# Designing an antibody Fv against a sigma-54 factor interaction domain-containing protein

Our target is the sigma-54 factor interaction domain-containing protein from Halobacillus sp. BBL2006.

Target sequence: MEDLLSLTQSFIDKYNDLFQMNVKVINEDAMHLLQQHTWPGNVRELEHTIEGTMNLITNEEFISIDNLPARLRKMYPDHQPLLEKGSKDGSPRTLKEKMSDMEKFYIQQTLKENNHNVSRTAKILGISRQSLQYRLRKYDL

Starting Fv, numbered sequentially along each chain: VH: QVQLQQSGADLVRPGASVKLSCTASGFNIRKYYIHWVKQRPEQGLEWIGRILPIIGDFKYAPKFQDKATLTADTSSNTAYLQLSSLTSEDTAVYYCGRGLYDNSWGQGTTLTVSS VL: DIVMTQSQKLMSTSVGDRVSITCKASQIVSLYLAWYQQKPGQSPKPLIYLAKRRQTGVPDRFTGSGSGTDFTLTINNVQSDDLADYFCLQFYNYIWTFGAGTKLELK

Co-folded model of the target and the binder:
């Protein structure tokens, strides 16, 4: 596949001409999201996405993450824990269960975003490396 | 108008911690990478790290992973850089910048760590 | 880690000249390259993004070229106001690395 940034920019240029718009560039946040999506061999999907995005923006000079289709935004985890639907046995979730689920989620996400570097992850989460290692064992991560 | 206003100059003792602020107007910091950069006197620019609050994406340069902590308060539209265990090597100007491939940089904050 | 090399630390020039400032990446960074101008006591000012595109308000005598690993900022018809430090920035994978800078001064 061609370089994703080059392809994206060329489609922006194309639809600027076709729609008589002046979108300068895709923002880092939006480009980061596009890079998380698997586009290999699917240049047409990318073009459709950019065309659809530009058809919906009005006076913006940049494509940001908020301009991208919701299906692509779903690839980024919601950074606020969702309301629990219930515990495994159907009863309301306890505070301890809610806190554990939130803790596991933030640890997993922070590890993923930092290439699984334990020291850096612990620093970001505001806990010691030893405390993080304990939690990694606790949650079987 | 897009603007990043940084906190004023600070003088601190070695071993202390400091928290530098970067307040945005004209845009919502929640939606953008905010980058932090260090420049020591008569030296080049060093990238410290970035934060994207909407998705909780944080990244630090390896040199700064144990020195710096990036946070954001979207209610006050402000990004923060906390530096710990300060030494004379932390004396520098610190810039914040918006990661939009554009020109939205703050004016810089001068930090002096005196022994 | 990607290293950005600006081999020219200092360049002397005259008003009206054409100068070329080079920047080399240790790995392919594609079009993820920008050029910045910085004057004493000021924040860096962006000139070029995506290797070749001028920022709004930047005169057309500033041009960027190159892709991959070898990049050039060309200043045609140098003006006295162009005397500054010039830095390249790579932002592949949203990790920023700056070149050490090239100072442009008047002969």
């Amino acid at each position: 596949m061609e370089d994703l940034l080059s392809l994206t920019q060329s489609f922006i240029d194309k639809y600027n001409d076709l729609f008589q718009m002046n979108v300068k560039v895709i923002n880092e946040d939006a480009m980061h999201l596009l890079q998380q999506h698997t586009w290999p061999g699917n240049v047409r999907e990318l073009e459709h996405t950019i065309e659809g995005t530009m058809n919906l923006i009005t006076n913006e000079e940049f494509i940001s993450i908020d301009n991208l289709p919701a299906r692509l935004r779903k690839m980024y985890p919601d950074h606020q824990p969702l309301l629990e639907k219930g515990s495994k046995d159907g009863s309301p979730r306890t505070l301890k269960e809610k806190m554990s689920d939130m803790e596991k989620f933030y640890i997993q996400q922070t590890l993923k975003e930092n290439n699984h570097n334990v020291s850096r992850t612990a620093k970001i989460l505001g806990i010691s490396r030893q405390s993080l290692q304990y939690r990694l064992r606790k949650y079987d991560l | 108008q897009v603007q990043l206003q940084q906190s004023g100059a600070d003088l601190v003792r070695p071993g202390a911690s400091v928290k530098l602020s970067c307040t945005a107007s004209g845009f919502n910091i929640r939606k953008y990478y905010i980058h932090w950069v260090k420049q020591r006197p008569e030296q080049g620019l060093e990238w410290i790290g970035r934060i994207l609050p909407i998705i909780g994406d944080f990244k630090y340069a390896p040199k700064f992973q144990d020195k710096a902590t990036l946070t954001a308060d979207t209610s006050s539209n402000t990004a923060y850089l906390q530096l710990s265990s300060l030494t004379s090597e932390d004396t520098a100007v610190y810039y914040c910048g918006r990661g939009l491939y554009d020109n939205s940089w703050g004016q810089g904050t001068t930090l002096t760590v005196s022994s | 880690d990607i290293v950005m090399t600006q081999s020219q630390k200092l360049m002397s020039t005259s008003v009206g000249d054409r100068v070329s400032i080079t920047c080399k990446a240790s790995q392919i960074v594609s079009l993820y390259l920008a050029w910045y101008q910085q004057k004493p006591g000021q924040s860096p000012k962006p000139l070029i993004y995506l290797a070749k595109r001028r920022q709004t308000g930047v005169p057309d005598r500033f041009t960027g070229s190159g892709s991959g690993t070898d990049f050039t900022l060309t200043i045609n018809n140098v003006q006295s106001d162009d005397l500054a430090d010039y830095f390249c920035l790579q932002f592949y994978n949203y990790i920023w690395t700056f070149g050490a800078g090239t100072k442009l001064e008047l002969k």

Every structure and binding change here comes from a computational model judging predicted interfaces, not from measurement.

## Trial 1: heavy-chain Y33W and F58Y, light-chain Y32L

We begin with three swaps. Heavy-chain Y33 rests against target E28 and D29 and hydrogen-bonds to target H32, while heavy-chain F58 has no lasting contact. Light-chain Y32 touches target L5 and hydrogen-bonds to target Q35.

For this binder, the trio is predicted to hinder binding, so we keep the starting design. The model cannot place the variant reliably, and we cannot single out a culprit.

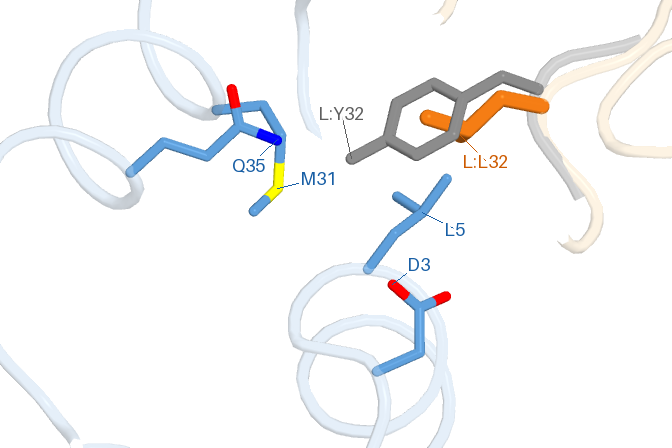
Light-chain Y32L near target L5 and Q35, with the old side chain gray, the new one orange and target residues blue. Only one of the repeated predictions is pictured each time, with dashes for its possible hydrogen bonds; the text goes by what most predictions agree on, which may be fewer bonds.

## Trial 2: heavy-chain L52F and I54L

In CDR-H2, L52 lies against target D29, and I54 just grazes target D66 and H79.

Were the binder to take on both swaps, the predicted result would be improved binding, so this becomes the running best. F52 keeps the D29 contact, and L54 settles against target Y76. The binder shifts, and light-chain Y32 loses its bond to target Q35. A snugger loop may explain the gain, though neither swap can claim it alone.

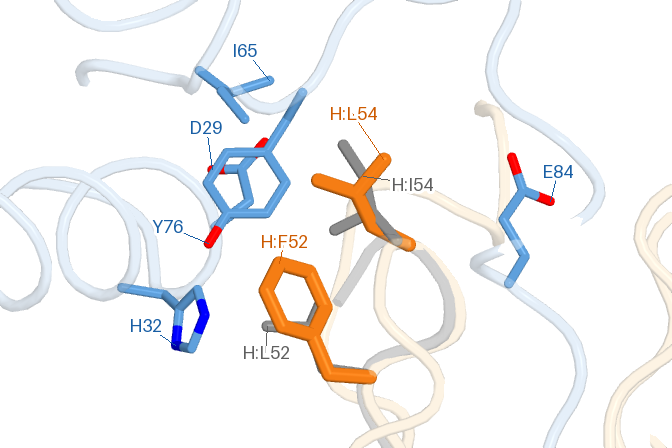
Heavy-chain L52F and I54L near target D29, H32 and Y76.

## Trial 3: heavy-chain Y32L and Y101R, light-chain S30G

Both heavy-chain tyrosines touch target N27. Y101 also hydrogen-bonds to it and leans on target V25 and F62. Light-chain S30 hydrogen-bonds to target D3.

The binder with these swaps is a far weaker predicted hit than the running best, and we drop them. No dependable pose emerges. Arginine's charge may suit the nonpolar V25 and F62 poorly, but the other swaps could matter too.

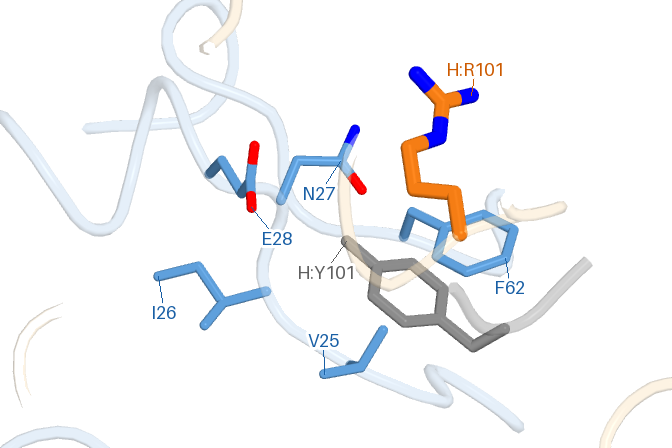
Heavy-chain Y101R near target V25, N27 and F62.

## Trial 4: heavy-chain I55K

Now take I55, which sits against target H32 and Y76.

What I55K does to modelled binding is weaken it sharply, so the running best stands. There is no trustworthy pose to inspect. Perhaps, among these particular neighbors, lysine gives up nonpolar packing without finding a partner for its charge.

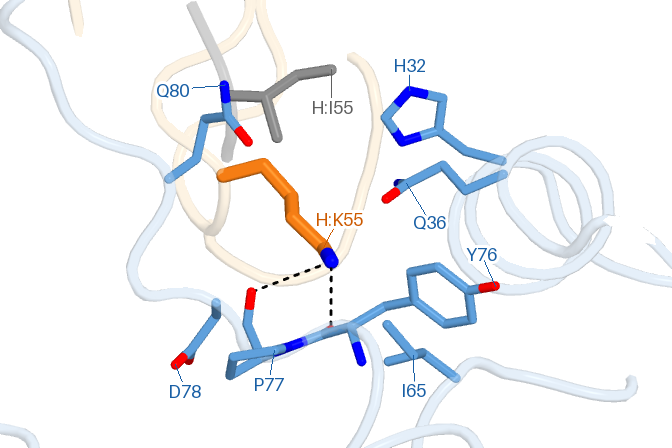
Heavy-chain I55K near target H32, Y76 and D78.

## Trial 5: heavy-chain Y33I and I55K, light-chain Y94E

Heavy-chain Y33 touches target E28 and hydrogen-bonds to target H32. Heavy-chain I55 still meets target H32 and Y76, and light-chain Y94 lies on target E28 and M31.

Predicted affinity following these swaps turns out far higher, and we carry all three forward. In a shifted pose, K55 touches H32, hydrogen-bonds to the Y76 backbone and forms a salt bridge with target D78. I33 stays against E28, while E94 touches and hydrogen-bonds to H32. Heavy-chain L100 adds a backbone hydrogen bond to E28.

Notice that the same lysine fares badly alone. Replacing one or both tyrosines plausibly lets the binder settle where that charge has partners.

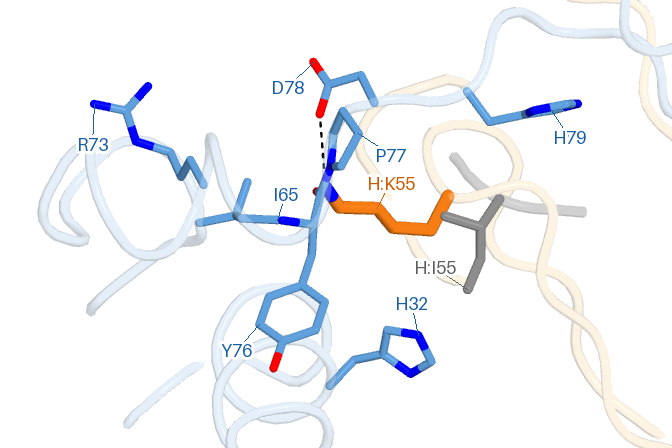
Heavy-chain I55K among target H32, Y76, P77 and D78.

## Trial 6: heavy-chain F58Y and L100N

F58 still has no regular partner. L100, in CDR-H3, holds target E28 through both packing and its backbone hydrogen bond.

For this binder, the pair is expected to hinder binding, and we keep neither. Y58 finds no stable contact, and N100 trades E28 for target N27. As the binder moves, it gains some heavy-chain contacts but loses light-chain hydrogen bonds to target D3 and E61. Releasing E28 is a likely cost, although that swap is not tested alone.

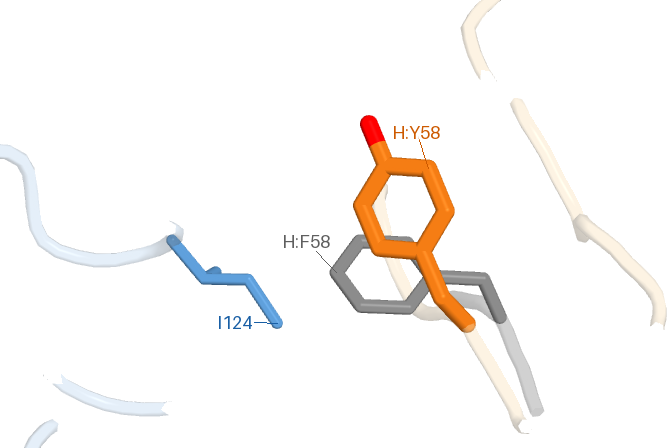
Heavy-chain F58Y, shown with target I124.

## Trial 7: heavy-chain Y101M

Back to Y101, whose ring lies across target V25, N27 and F62.

Were the binder to take on Y101M, we would expect a large loss of binding, so tyrosine stays. Methionine only brushes N27. The pose changes, bringing new CDR-H1 contacts but costing heavy-chain L100 its packing on target E28 and light-chain Y32 its bond to target D3. A slim, flexible side chain apparently cannot cover this patch as tyrosine does.

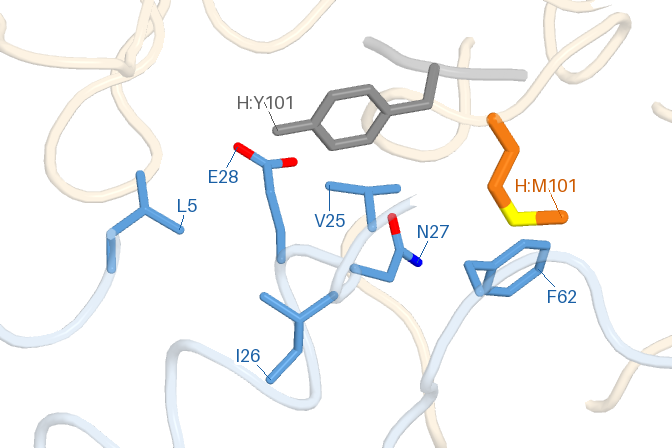
Heavy-chain Y101M beside target V25, N27 and F62.

## Trial 8: light-chain L50F

Over in CDR-L2, L50 nestles against target L5, Q9 and V25.

What L50F does to predicted binding is weaken it, and we keep leucine. Phenylalanine touches the same residues, so the local contacts do not explain the drop. Heavy-chain L100 does lose its backbone bond to target E28, suggesting that the extra bulk is felt elsewhere.

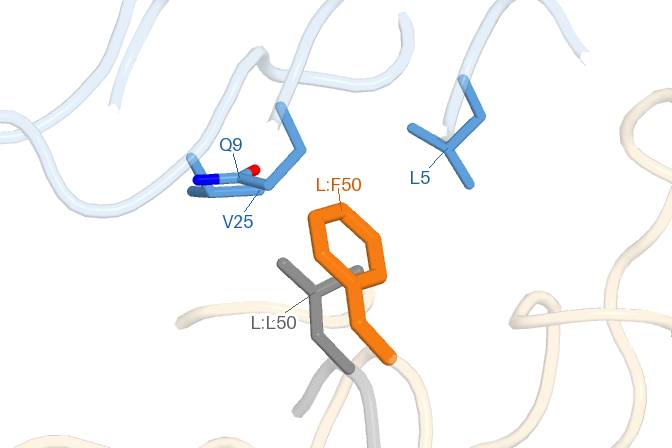
Light-chain L50F with target L5, Q9 and V25.

## Trial 9: heavy-chain F52S

In the running best, F52 presses against target D29 and H32.

Computed affinity following F52S turns out far lower, so phenylalanine remains. The variant cannot be positioned with any certainty. Small, polar serine probably leaves a gap where the ring provides a broad packing surface.

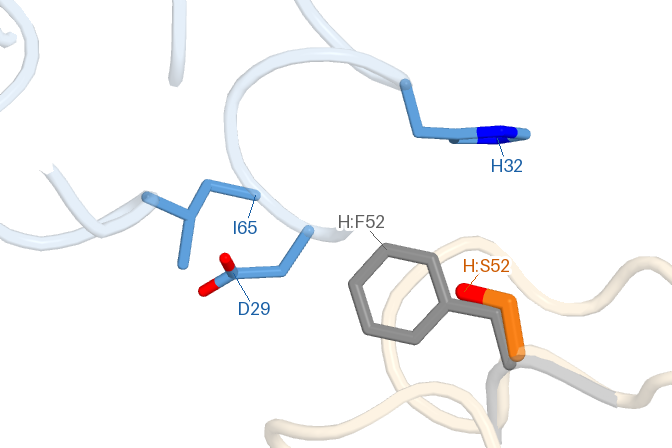
Heavy-chain F52S, overlaid on the earlier pose, near target D29, H32 and I65.

## Trial 10: light-chain Y32N

This CDR-L1 tyrosine now hydrogen-bonds to target D3 and rests against both D3 and target L5.

The binder with Y32N is a stronger predicted hit than the running best and takes its place. Asparagine keeps the D3 hydrogen bond without the packing. The pose adjusts, and light-chain T56 loses its bond to target E61. Those losses hardly explain a gain, but a compact hydrogen-bond donor may simply fit more easily beside the aspartate.

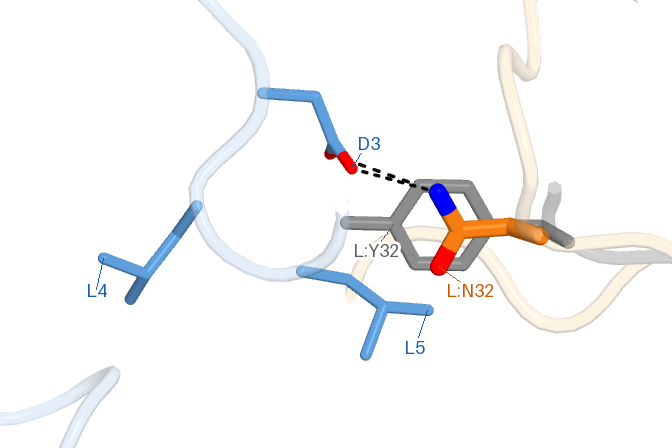
Light-chain Y32N beside target D3, L4 and L5.

## Trial 11: heavy-chain K55H, light-chain Y49K

Heavy-chain K55 pairs with target D78 and bonds to the target's Y76 backbone. Light-chain Y49, a framework residue, lies against target V25.

For this binder, the two swaps are predicted to hinder binding severely, and we discard them. The model settles on no reliable pose. Shorter, mostly neutral histidine would struggle to keep the salt bridge, while K49 would bring charge to a nonpolar surface. Either could be responsible.

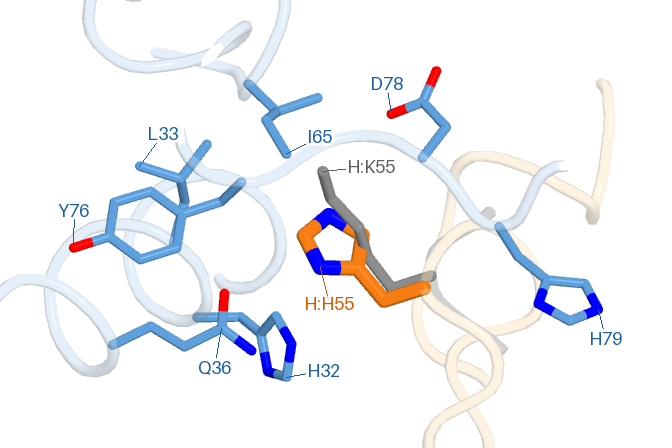
Heavy-chain K55H, overlaid on the earlier pose, near target H32, Y76 and D78.

## Trial 12: light-chain F91V

From CDR-L3, F91 reaches across to target L5.

Were the binder to take on F91V, the modelled result would be a large loss of binding, so we leave F91 in place. Valine makes no consistent contact, and the binder shifts. Both side chains are hydrophobic, which suggests that reach is what matters here.

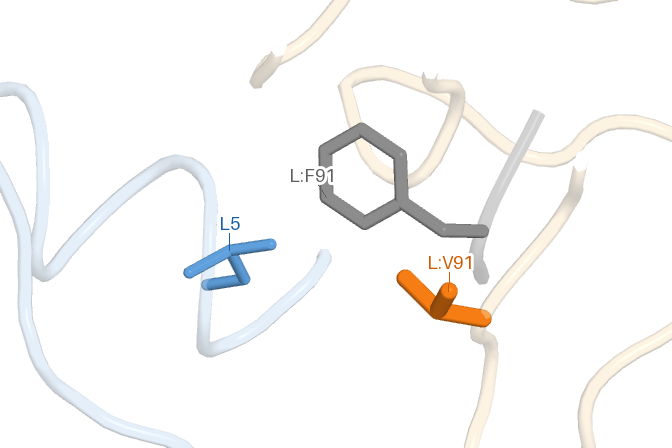
Light-chain F91V, shown with target L5.

## Trial 13: heavy-chain L54H and K55V

L54 lies against target I65 and D78 and shares a backbone-to-backbone hydrogen bond with target H79. K55 holds target D78 and the Y76 backbone.

The binder with this pair is a weaker predicted hit than the running best, so we pass it over. H54 preserves leucine's contacts, whereas V55 only skims target H32, Y76, P77 and H79. Heavy-chain R30 picks up a salt bridge to D78, and heavy-chain T74 engages target E84. Losing lysine's bonds looks the likelier cause, though we cannot separate the swaps.

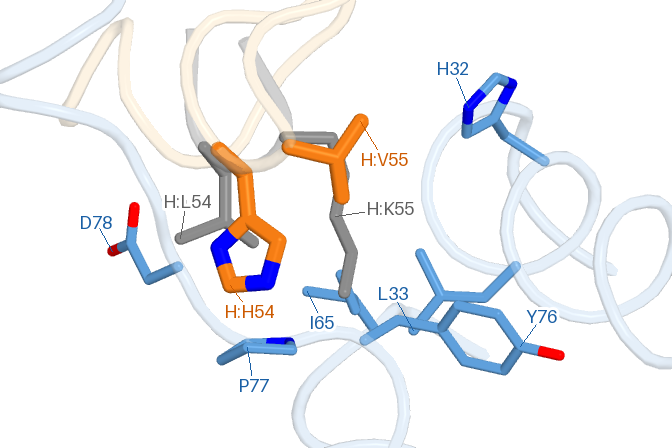
Heavy-chain L54H and K55V near target I65, Y76 and D78.

## Trial 14: light-chain Y92F

This swap removes the hydroxyl from Y92, which makes only glancing contact with target D3.

Predicted affinity following Y92F turns out essentially unchanged, and the running best keeps its tyrosine. F92 does lie against D3, but a nonpolar ring presumably gains little from a charged aspartate.

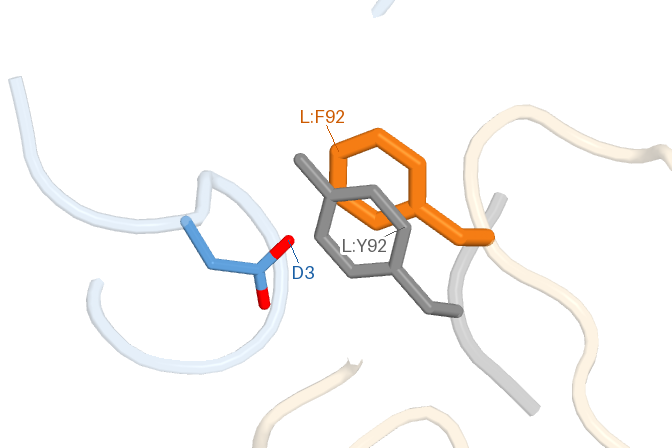
Light-chain Y92F beside target D3.

## Trial 15: heavy-chain R30L and Y101W, light-chain L50T

Heavy-chain R30 scarcely reaches target D78 and H79, and heavy-chain Y101 covers target V25, N27 and F62. Light-chain L50 meets target L5, Q9 and V25.

What these swaps do to computed binding is weaken it, so none is kept. L30 has no persistent contact, W101 exchanges N27 for target K24, and T50 merely grazes L5. In the altered pose, light-chain Y49 bonds to the target's I26 backbone, but heavy-chain L54 leaves target I65 and light-chain T56 loses its bond to K24. Lost packing at light-chain position 50 may contribute, as may tryptophan's bulk.

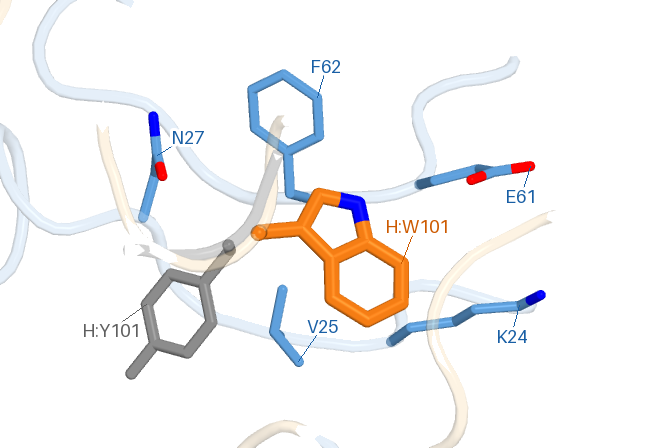
Heavy-chain Y101W near target K24, V25, N27 and F62.

## The overall best: heavy-chain Y33I, L52F, I54L and I55K, light-chain Y32N and Y94E

Our best design collects the swaps from trials 2, 5 and 10. It is predicted to bind far better than the start, with a confidently modelled interface.

Final sequence: VH: QVQLQQSGADLVRPGASVKLSCTASGFNIRKYIIHWVKQRPEQGLEWIGRIFPLKGDFKYAPKFQDKATLTADTSSNTAYLQLSSLTSEDTAVYYCGRGLYDNSWGQGTTLTVSS VL: DIVMTQSQKLMSTSVGDRVSITCKASQIVSLNLAWYQQKPGQSPKPLIYLAKRRQTGVPDRFTGSGSGTDFTLTINNVQSDDLADYFCLQFYNEIWTFGAGTKLELK

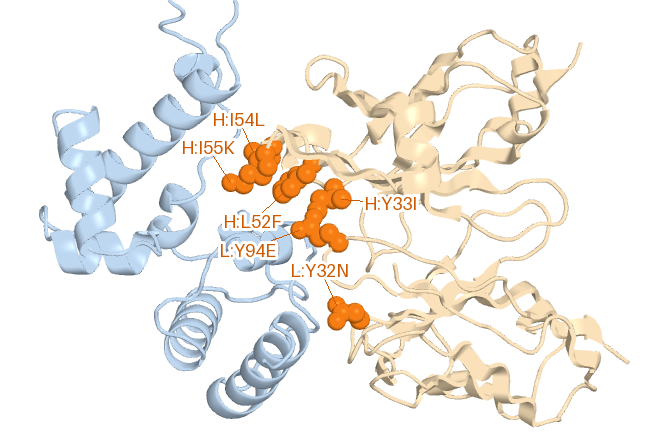
The final complex, with the target pale blue, the binder pale orange and side chains that differ from the start as orange spheres.

So what does this target want? On the heavy chain, the predictions favor partners for its acidic residues: K55 for target D78, K31 for target D66, and H35 and the L100 backbone for target E28. K55 is favored only in company, arriving with heavy-chain I33 and light-chain E94, which bonds to target H32. For packing, they favor heavy-chain F52 against target D29 and H32, and heavy-chain Y101 across target V25, N27 and F62.

On the light chain, they favor hydrophobic side chains of matching size around target L5, namely L50 and F91, and a compact polar N32 facing target D3.

They discourage shrinking the rings at heavy-chain 52 and light-chain 91, putting methionine at heavy-chain 101, or enlarging light-chain 50 to phenylalanine. Less directly, since those swaps come in pairs, they also warn against giving up heavy-chain L100 or K55 once their bonds are in place.